# Nanobody mutations against a DUF167 protein

The target is a DUF167 domain-containing protein from Ferroplasma sp.

Target sequence: MANYINVHVHRGKSGISPGKEWYDVYTMEPFENNRANRDIINQLSKYFNIDYRSIEIARGPTSRKKVIKIND

Starting nanobody, numbered sequentially: EVQLLESGGGLVQPGGSLRLSCAASGRTSGIIFMAWFRQAPGKERELVSEILDDGRTNYADSVKGRFTISRDNSKNTLYLQMNSLKPEDTAVYYCNAMVQRGRYSDSYWGQGTLVTVSS

The two are predicted to dock like this:
């Protein structure tokens, strides 16, 4: 069973802040799909204490607003 | 809960065009992403195009320049205009909606509509 979490990406010092309708995720990495997206996955892995391989970007890979799939 | 109903699939010759529609009903106010996916025989389902509630769009590289996603908010209907169709576009096309529930979303799928591109 998969869970979908809502992530809003911002430029800034690495960190995650749980907002009302989005997890606000901050990254200094370039917003090219591979670099920022990899950093976001790594941060979510640490934040939720889950294996990074369980995390994928389900929607919005080139958008600051994303839906992230977490496979349990 | 959201229900999605696709239409507009069919048989078309290479180079032809089709327009797919997806009517959304139910609790549609929370939709933050709508998307078209497709699944060809023996392959995994893949993202074709997506559109956010603010109108921003993304396309798979294989369809850029040929397909256009759009949404009519007054009718809660998602469209996919498919031009310059190729045999490789043959697939069942699925409508998807991500409905926001706080920091989480629920994913809803239509039943699909078949598109066949063949001589």

All structures and binding changes here are computed predictions, not measurements.

## CDR3 along the target's strand and loop

Does the nanobody's Arg103Lys variant hold the target as well as before?

No, it is predicted to hold less well. Lysine keeps the positive charge, the backbone bonds to target Asn6 and Gly19, and the surrounding packing, so the contacts don't explain the loss.

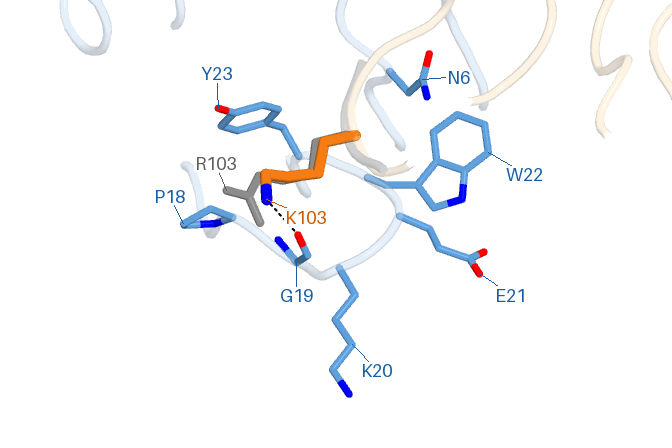
Arg103Lys near target Asn6 and Pro18 to Tyr23, with the old side chain gray, the new orange and target residues blue. Throughout, dashed lines are the polar contacts of just the one model drawn; the discussion ignores those that don't recur across predictions.

Is Gln100Lys/Tyr104Val likely to reinforce the interaction?

Yes, in the model. Position 100 trades a hydrogen bond to target Glu21's backbone for a salt bridge with its side chain. Val104 loses tyrosine's contact with target Ile5 but keeps its backbone bond to Asn6. Charge pairing may explain the gain, though neither mutation is tested alone. This candidate becomes the parent sequence.

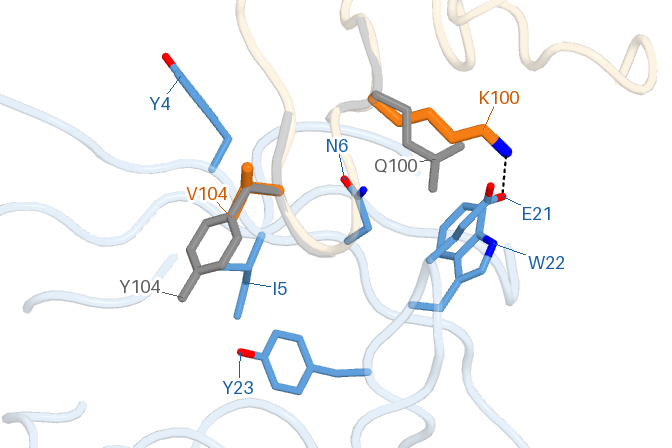
Gln100Lys/Tyr104Val beside target Ile5, Asn6 and Glu21.

Where does Met98Ile/Lys100Gln/Val104Tyr stand relative to the parent sequence?

Far behind in predicted binding, with no reliable placement on the target. It undoes both previous mutations and puts a branched side chain where flexible Met98 lay against target Tyr4, Arg59 and Val67.

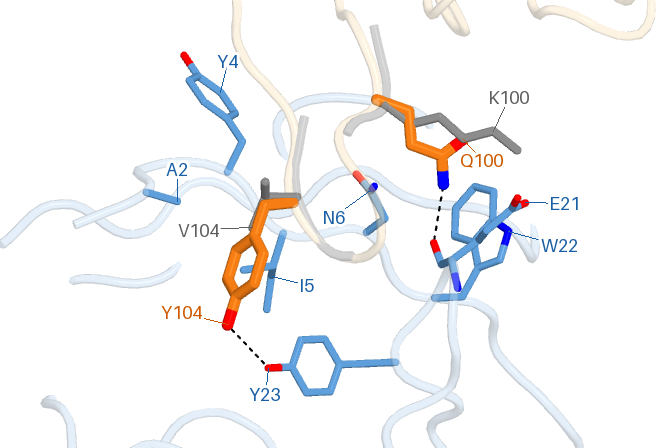
Lys100Gln/Val104Tyr beside target Ile5, Asn6 and Glu21.

## CDR1, CDR2 and CDR3 across the site

Does the Asn58Asp variant hold on as well as before?

Yes, and it is predicted to hold better. Both residues only graze target Pro61 and Thr62, while nanobody Arg103 gains another backbone bond to target Asn6. A negative charge may suit this arginine- and lysine-rich stretch of the target. Asp58 is carried forward.

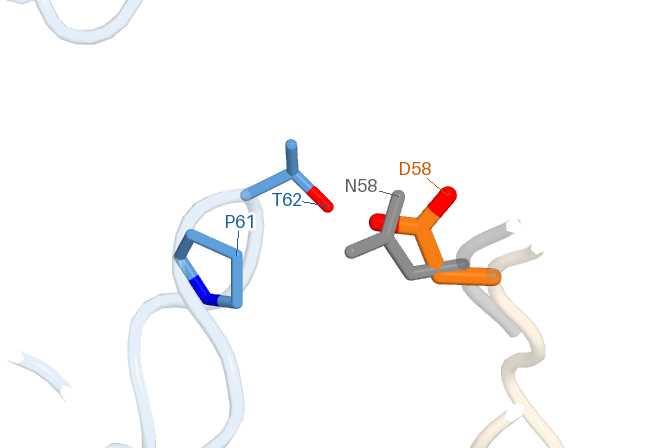
Asn58Asp beside target Pro61 and Thr62.

Is Phe33Tyr/Val104Ser likely to strengthen binding?

No, it is expected to weaken it greatly. Tyr33 adds hydrogen bonds to the backbone of target Lys65 and Lys66 but stops packing against Gly60 and Lys66, and nanobody Ile32 loses target Val67. Ser104 keeps the backbone bond to target Asn6. Either mutation could be responsible.

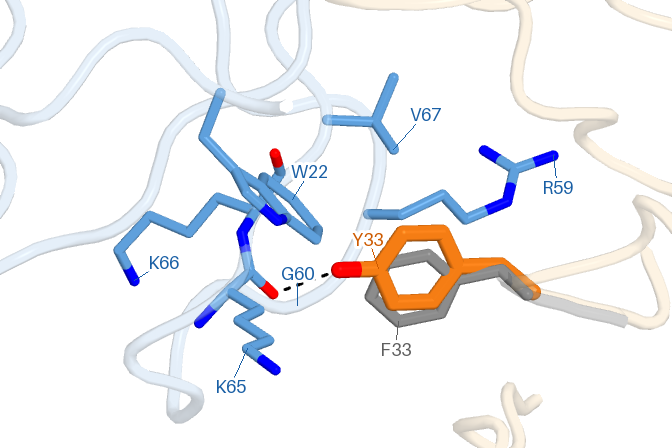
Phe33Tyr among target Arg59, Gly60 and Lys65 to Val67.

Where does Arg56Leu/Arg103Lys/Ser105Thr stand?

Far behind in the predictions, with no dependable bound structure. It removes a charge close to target Ser63 and Arg64, repeats a mutation that was unfavorable alone, and adds a methyl group where Ser105 bonded to target Tyr4 and Asn6.

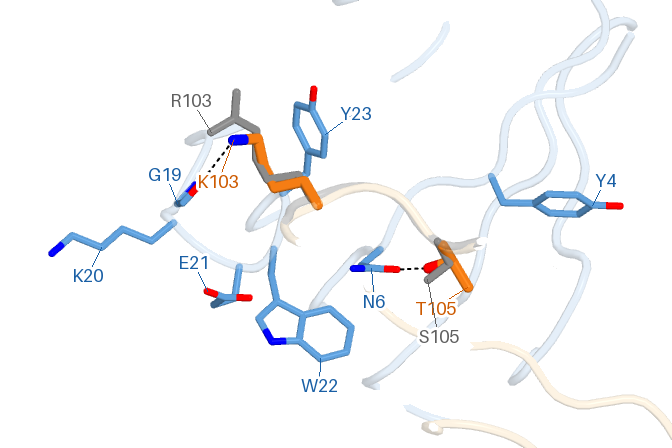
Arg103Lys/Ser105Thr near target Tyr4, Asn6 and Gly19 to Tyr23.

Does Phe33Tyr/Arg103Pro preserve the hold on the target?

No, the predicted hold is much weaker, and the complex is uncertain. Tyrosine adds a hydroxyl to the ring beside target Arg59 and Val67, while proline removes the long side chain that reached target Pro18 and Gly19.

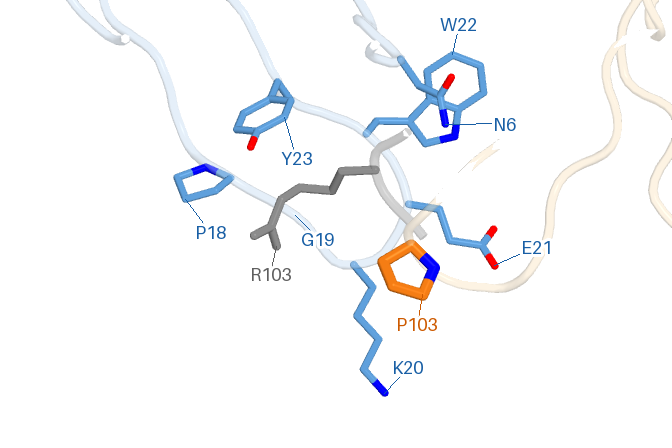
Arg103Pro laid onto the earlier design's pose, near target Asn6 and Pro18 to Tyr23.

## Around target Arg59 and Val67

Is Met98Gly likely to reinforce the interaction?

No, the modelled interaction is severely undermined, and no convincing pose emerges. Glycine has no side chain to fill methionine's place against target Tyr4, Arg59 and Val67, and it may also loosen CDR3.

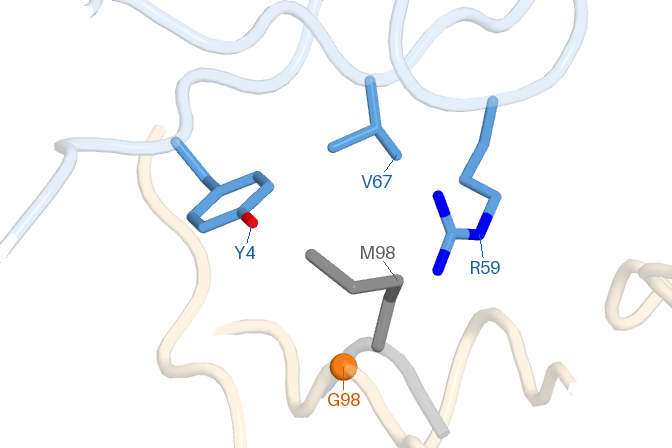
Met98Gly facing target Tyr4, Arg59 and Val67.

How does Ala35Leu compare with the parent sequence?

It falls far behind in computed binding. Leucine presses against target Arg59, which alanine hardly reached. The added bulk may crowd an arginine already surrounded by nanobody side chains.

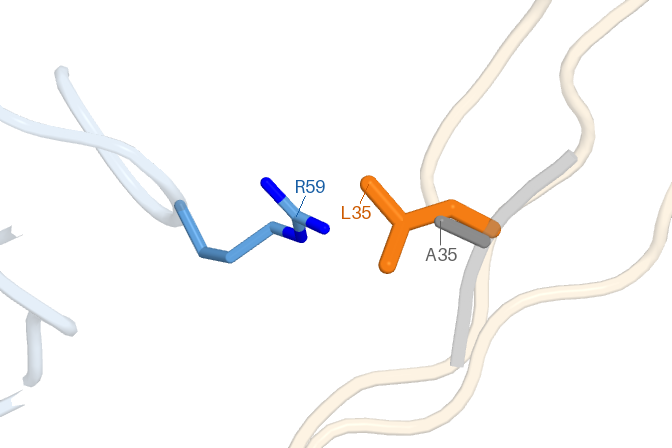
Ala35Leu next to target Arg59.

Does the Phe33Gly variant still hold on as well?

No, it is predicted to hold less well. The ring's contacts with target Arg59, Gly60, Lys66 and Val67 disappear. New contacts, from nanobody Leu52 to target Gly60 and from nanobody Lys100 to target Glu21 and Trp22, apparently fail to compensate.

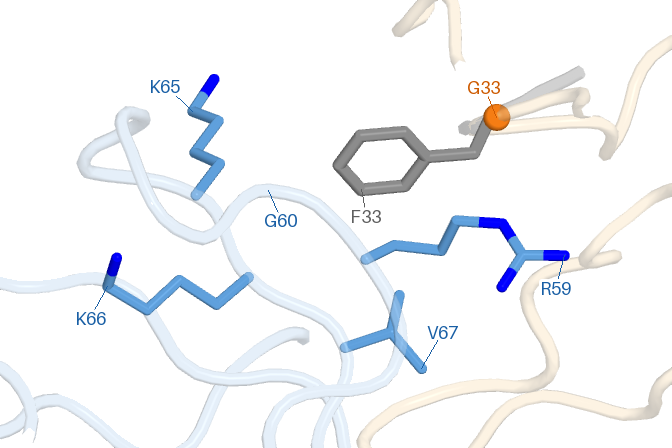
Phe33Gly among target Arg59, Gly60 and Lys65 to Val67.

Is binding likely to be reinforced by Ile32Leu/Asp58Pro?

No, the model has it undermined. Position 32 shifts from target Val67 to Trp22, and Pro58 makes no lasting contact. Nanobody Glu50 loses its bond to target Gly60, while nanobody Asp53 and Arg56 gain bonds to target Ser63 and Thr62, suggesting that CDR2 settles differently.

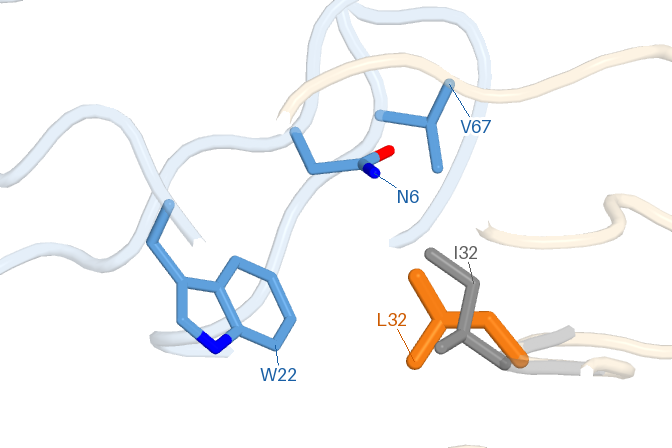
Ile32Leu near target Asn6, Trp22 and Val67.

Where does Leu52Arg/Met98Leu/Gly102Thr stand?

Far behind in predicted binding, without a trustworthy pose. Arginine brings positive charge near target Lys65, leucine reshapes the contact with target Tyr4, Arg59 and Val67, and threonine restricts a backbone that bonded to target Asn6. Their effects cannot be separated.

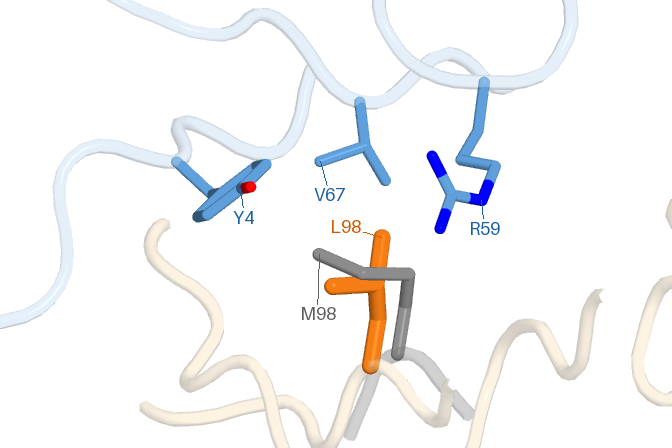
Met98Leu facing target Tyr4, Arg59 and Val67.

## CDR3 and its neighboring loops

Does the Arg103Pro variant hold the target as well as before?

Yes, about as well in the model. Proline loses target Pro18 and Gly19 but keeps the main-chain pairing with Asn6 and contacts with Glu21, Trp22 and Tyr23. Arginine therefore seems dispensable, which implicates Tyr33, alone or with proline, in the Phe33Tyr/Arg103Pro loss. The parent sequence keeps Arg103.

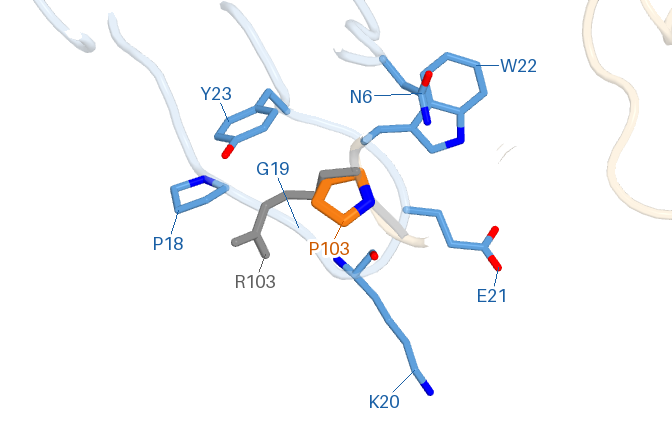
Arg103Pro near target Asn6 and Pro18 to Tyr23.

Is Phe33Tyr/Leu52Ser/Arg103Lys likely to reinforce the interaction?

Yes, it is predicted to. Tyr33 bonds to target Lys65's backbone while still resting against Arg59, Gly60 and Val67. Ser52 gives up leucine's faint contacts, Lys103 keeps most of arginine's, and nanobody Lys100 gains contacts with target Asn6, Glu21 and Trp22. Tyr33 and Lys103 both appeared in poorer candidates with Leu52, so the smaller serine may allow a better fit, though it is never tested alone. All three join the parent sequence.

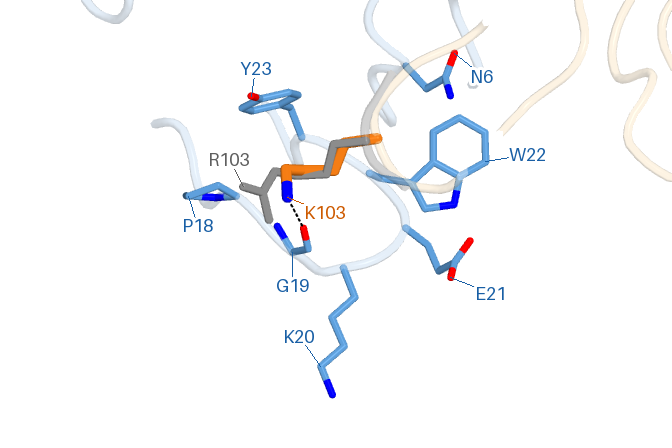
Arg103Lys near target Asn6 and Pro18 to Tyr23.

How does Asp58Glu/Ser105Val compare with the parent sequence?

It is far behind in computed binding, although both residues touch more of the target. Glu58 keeps the hydrogen bond that Asp58 now makes to target Thr62 and adds another. Val105 replaces serine's bond to target Asn6 with packing against Tyr4, Ile5, Asn6 and Val67. Nanobody Lys100 and Gly102 each lose a hydrogen bond, suggesting that CDR3 is displaced.

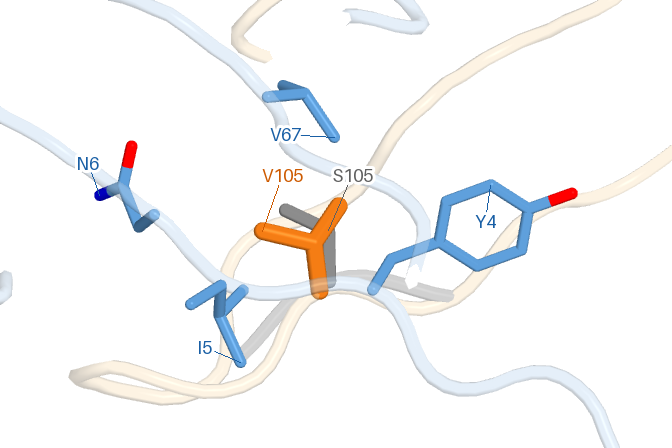
Ser105Val against target Tyr4, Ile5, Asn6 and Val67.

Does Asp58Asn/Ser105Lys/Ser107Thr hold on as well as before?

No, it is predicted to hold far less well, and its placement is unclear. It removes the favorable Asp58 and enlarges two serines lying against the target's Tyr4 to Asn6 strand, where room may be limited.

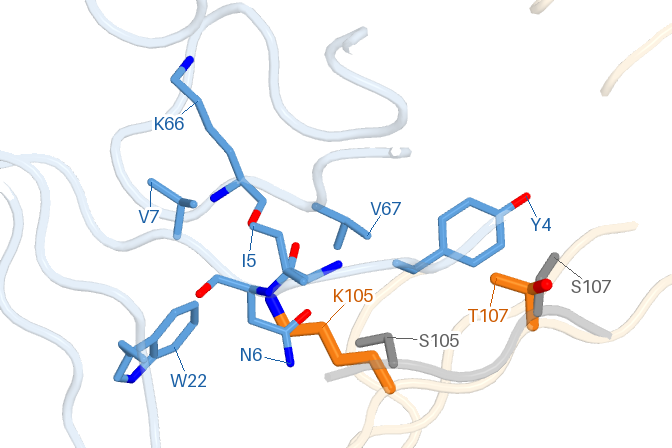
Ser105Lys/Ser107Thr laid onto the earlier design's pose, near target Tyr4, Asn6 and Val67.

Is Tyr33Phe/Arg101Gln/Gly102Ser likely to strengthen the interaction?

No, a large loss is predicted. Phe33 lacks the hydroxyl that bonded to target Lys65, Gln101 loses a slight touch on target Asn6, and nanobody Lys100 no longer bonds to target Glu21's backbone. A new bond from Ser102 to target Lys20's backbone seems insufficient to offset this.

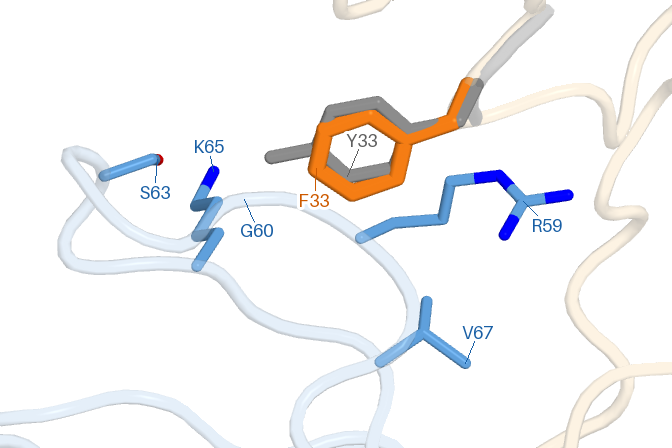
Tyr33Phe among target Arg59, Gly60, Lys65 and Val67.

Where does Met98Thr/Lys100His stand?

Far behind in modelled binding, with no reliable complex. Threonine is shorter and more polar than the methionine that met target Tyr4, Arg59 and Val67, and mostly neutral histidine is a poor salt-bridge partner for target Glu21. Both may contribute.

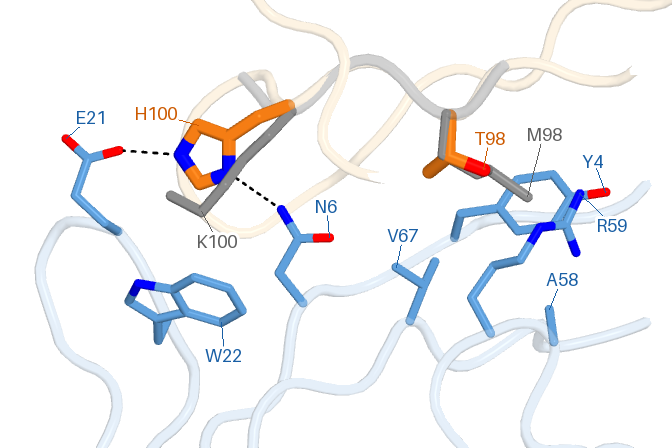
Met98Thr/Lys100His near target Tyr4, Glu21, Arg59 and Val67.

## The whole interface

The best design carries Phe33Tyr/Leu52Ser/Asn58Asp/Gln100Lys/Arg103Lys/Tyr104Val and is predicted to bind far better than the starting nanobody, with a confidently modelled interface.

Final sequence: EVQLLESGGGLVQPGGSLRLSCAASGRTSGIIYMAWFRQAPGKERELVSEISDDGRTDYADSVKGRFTISRDNSKNTLYLQMNSLKPEDTAVYYCNAMVKRGKVSDSYWGQGTLVTVSS

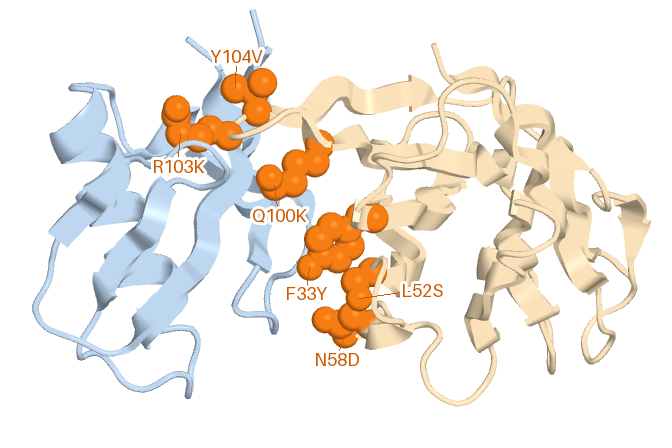
The final complex, with the target pale blue, the nanobody pale orange and side chains that differ from the start as orange spheres.

What does this target want from a binder?

The predictions favor a CDR3 whose backbone, from positions 102 to 105, bonds to target Tyr4 and Asn6, with a small, polar serine at 105. They also favor a positive Lys100 facing target Glu21 and a short, acidic Asp58 beside target Thr62.

Around target Arg59 and Val67, they favor flexible, hydrophobic Met98, an aromatic ring at 33 and small Ala35, supported by nanobody Ile32, Phe37, Glu50 and Asn96. Some choices depend on context: Tyr33 and Lys103 come out ahead only together with Ser52.

The predictions argue against removing the side chains at 33 or 98 and against enlarging 35, and every candidate with a larger residue at 105 also fares poorly. Extra contacts alone do not ensure better predicted binding.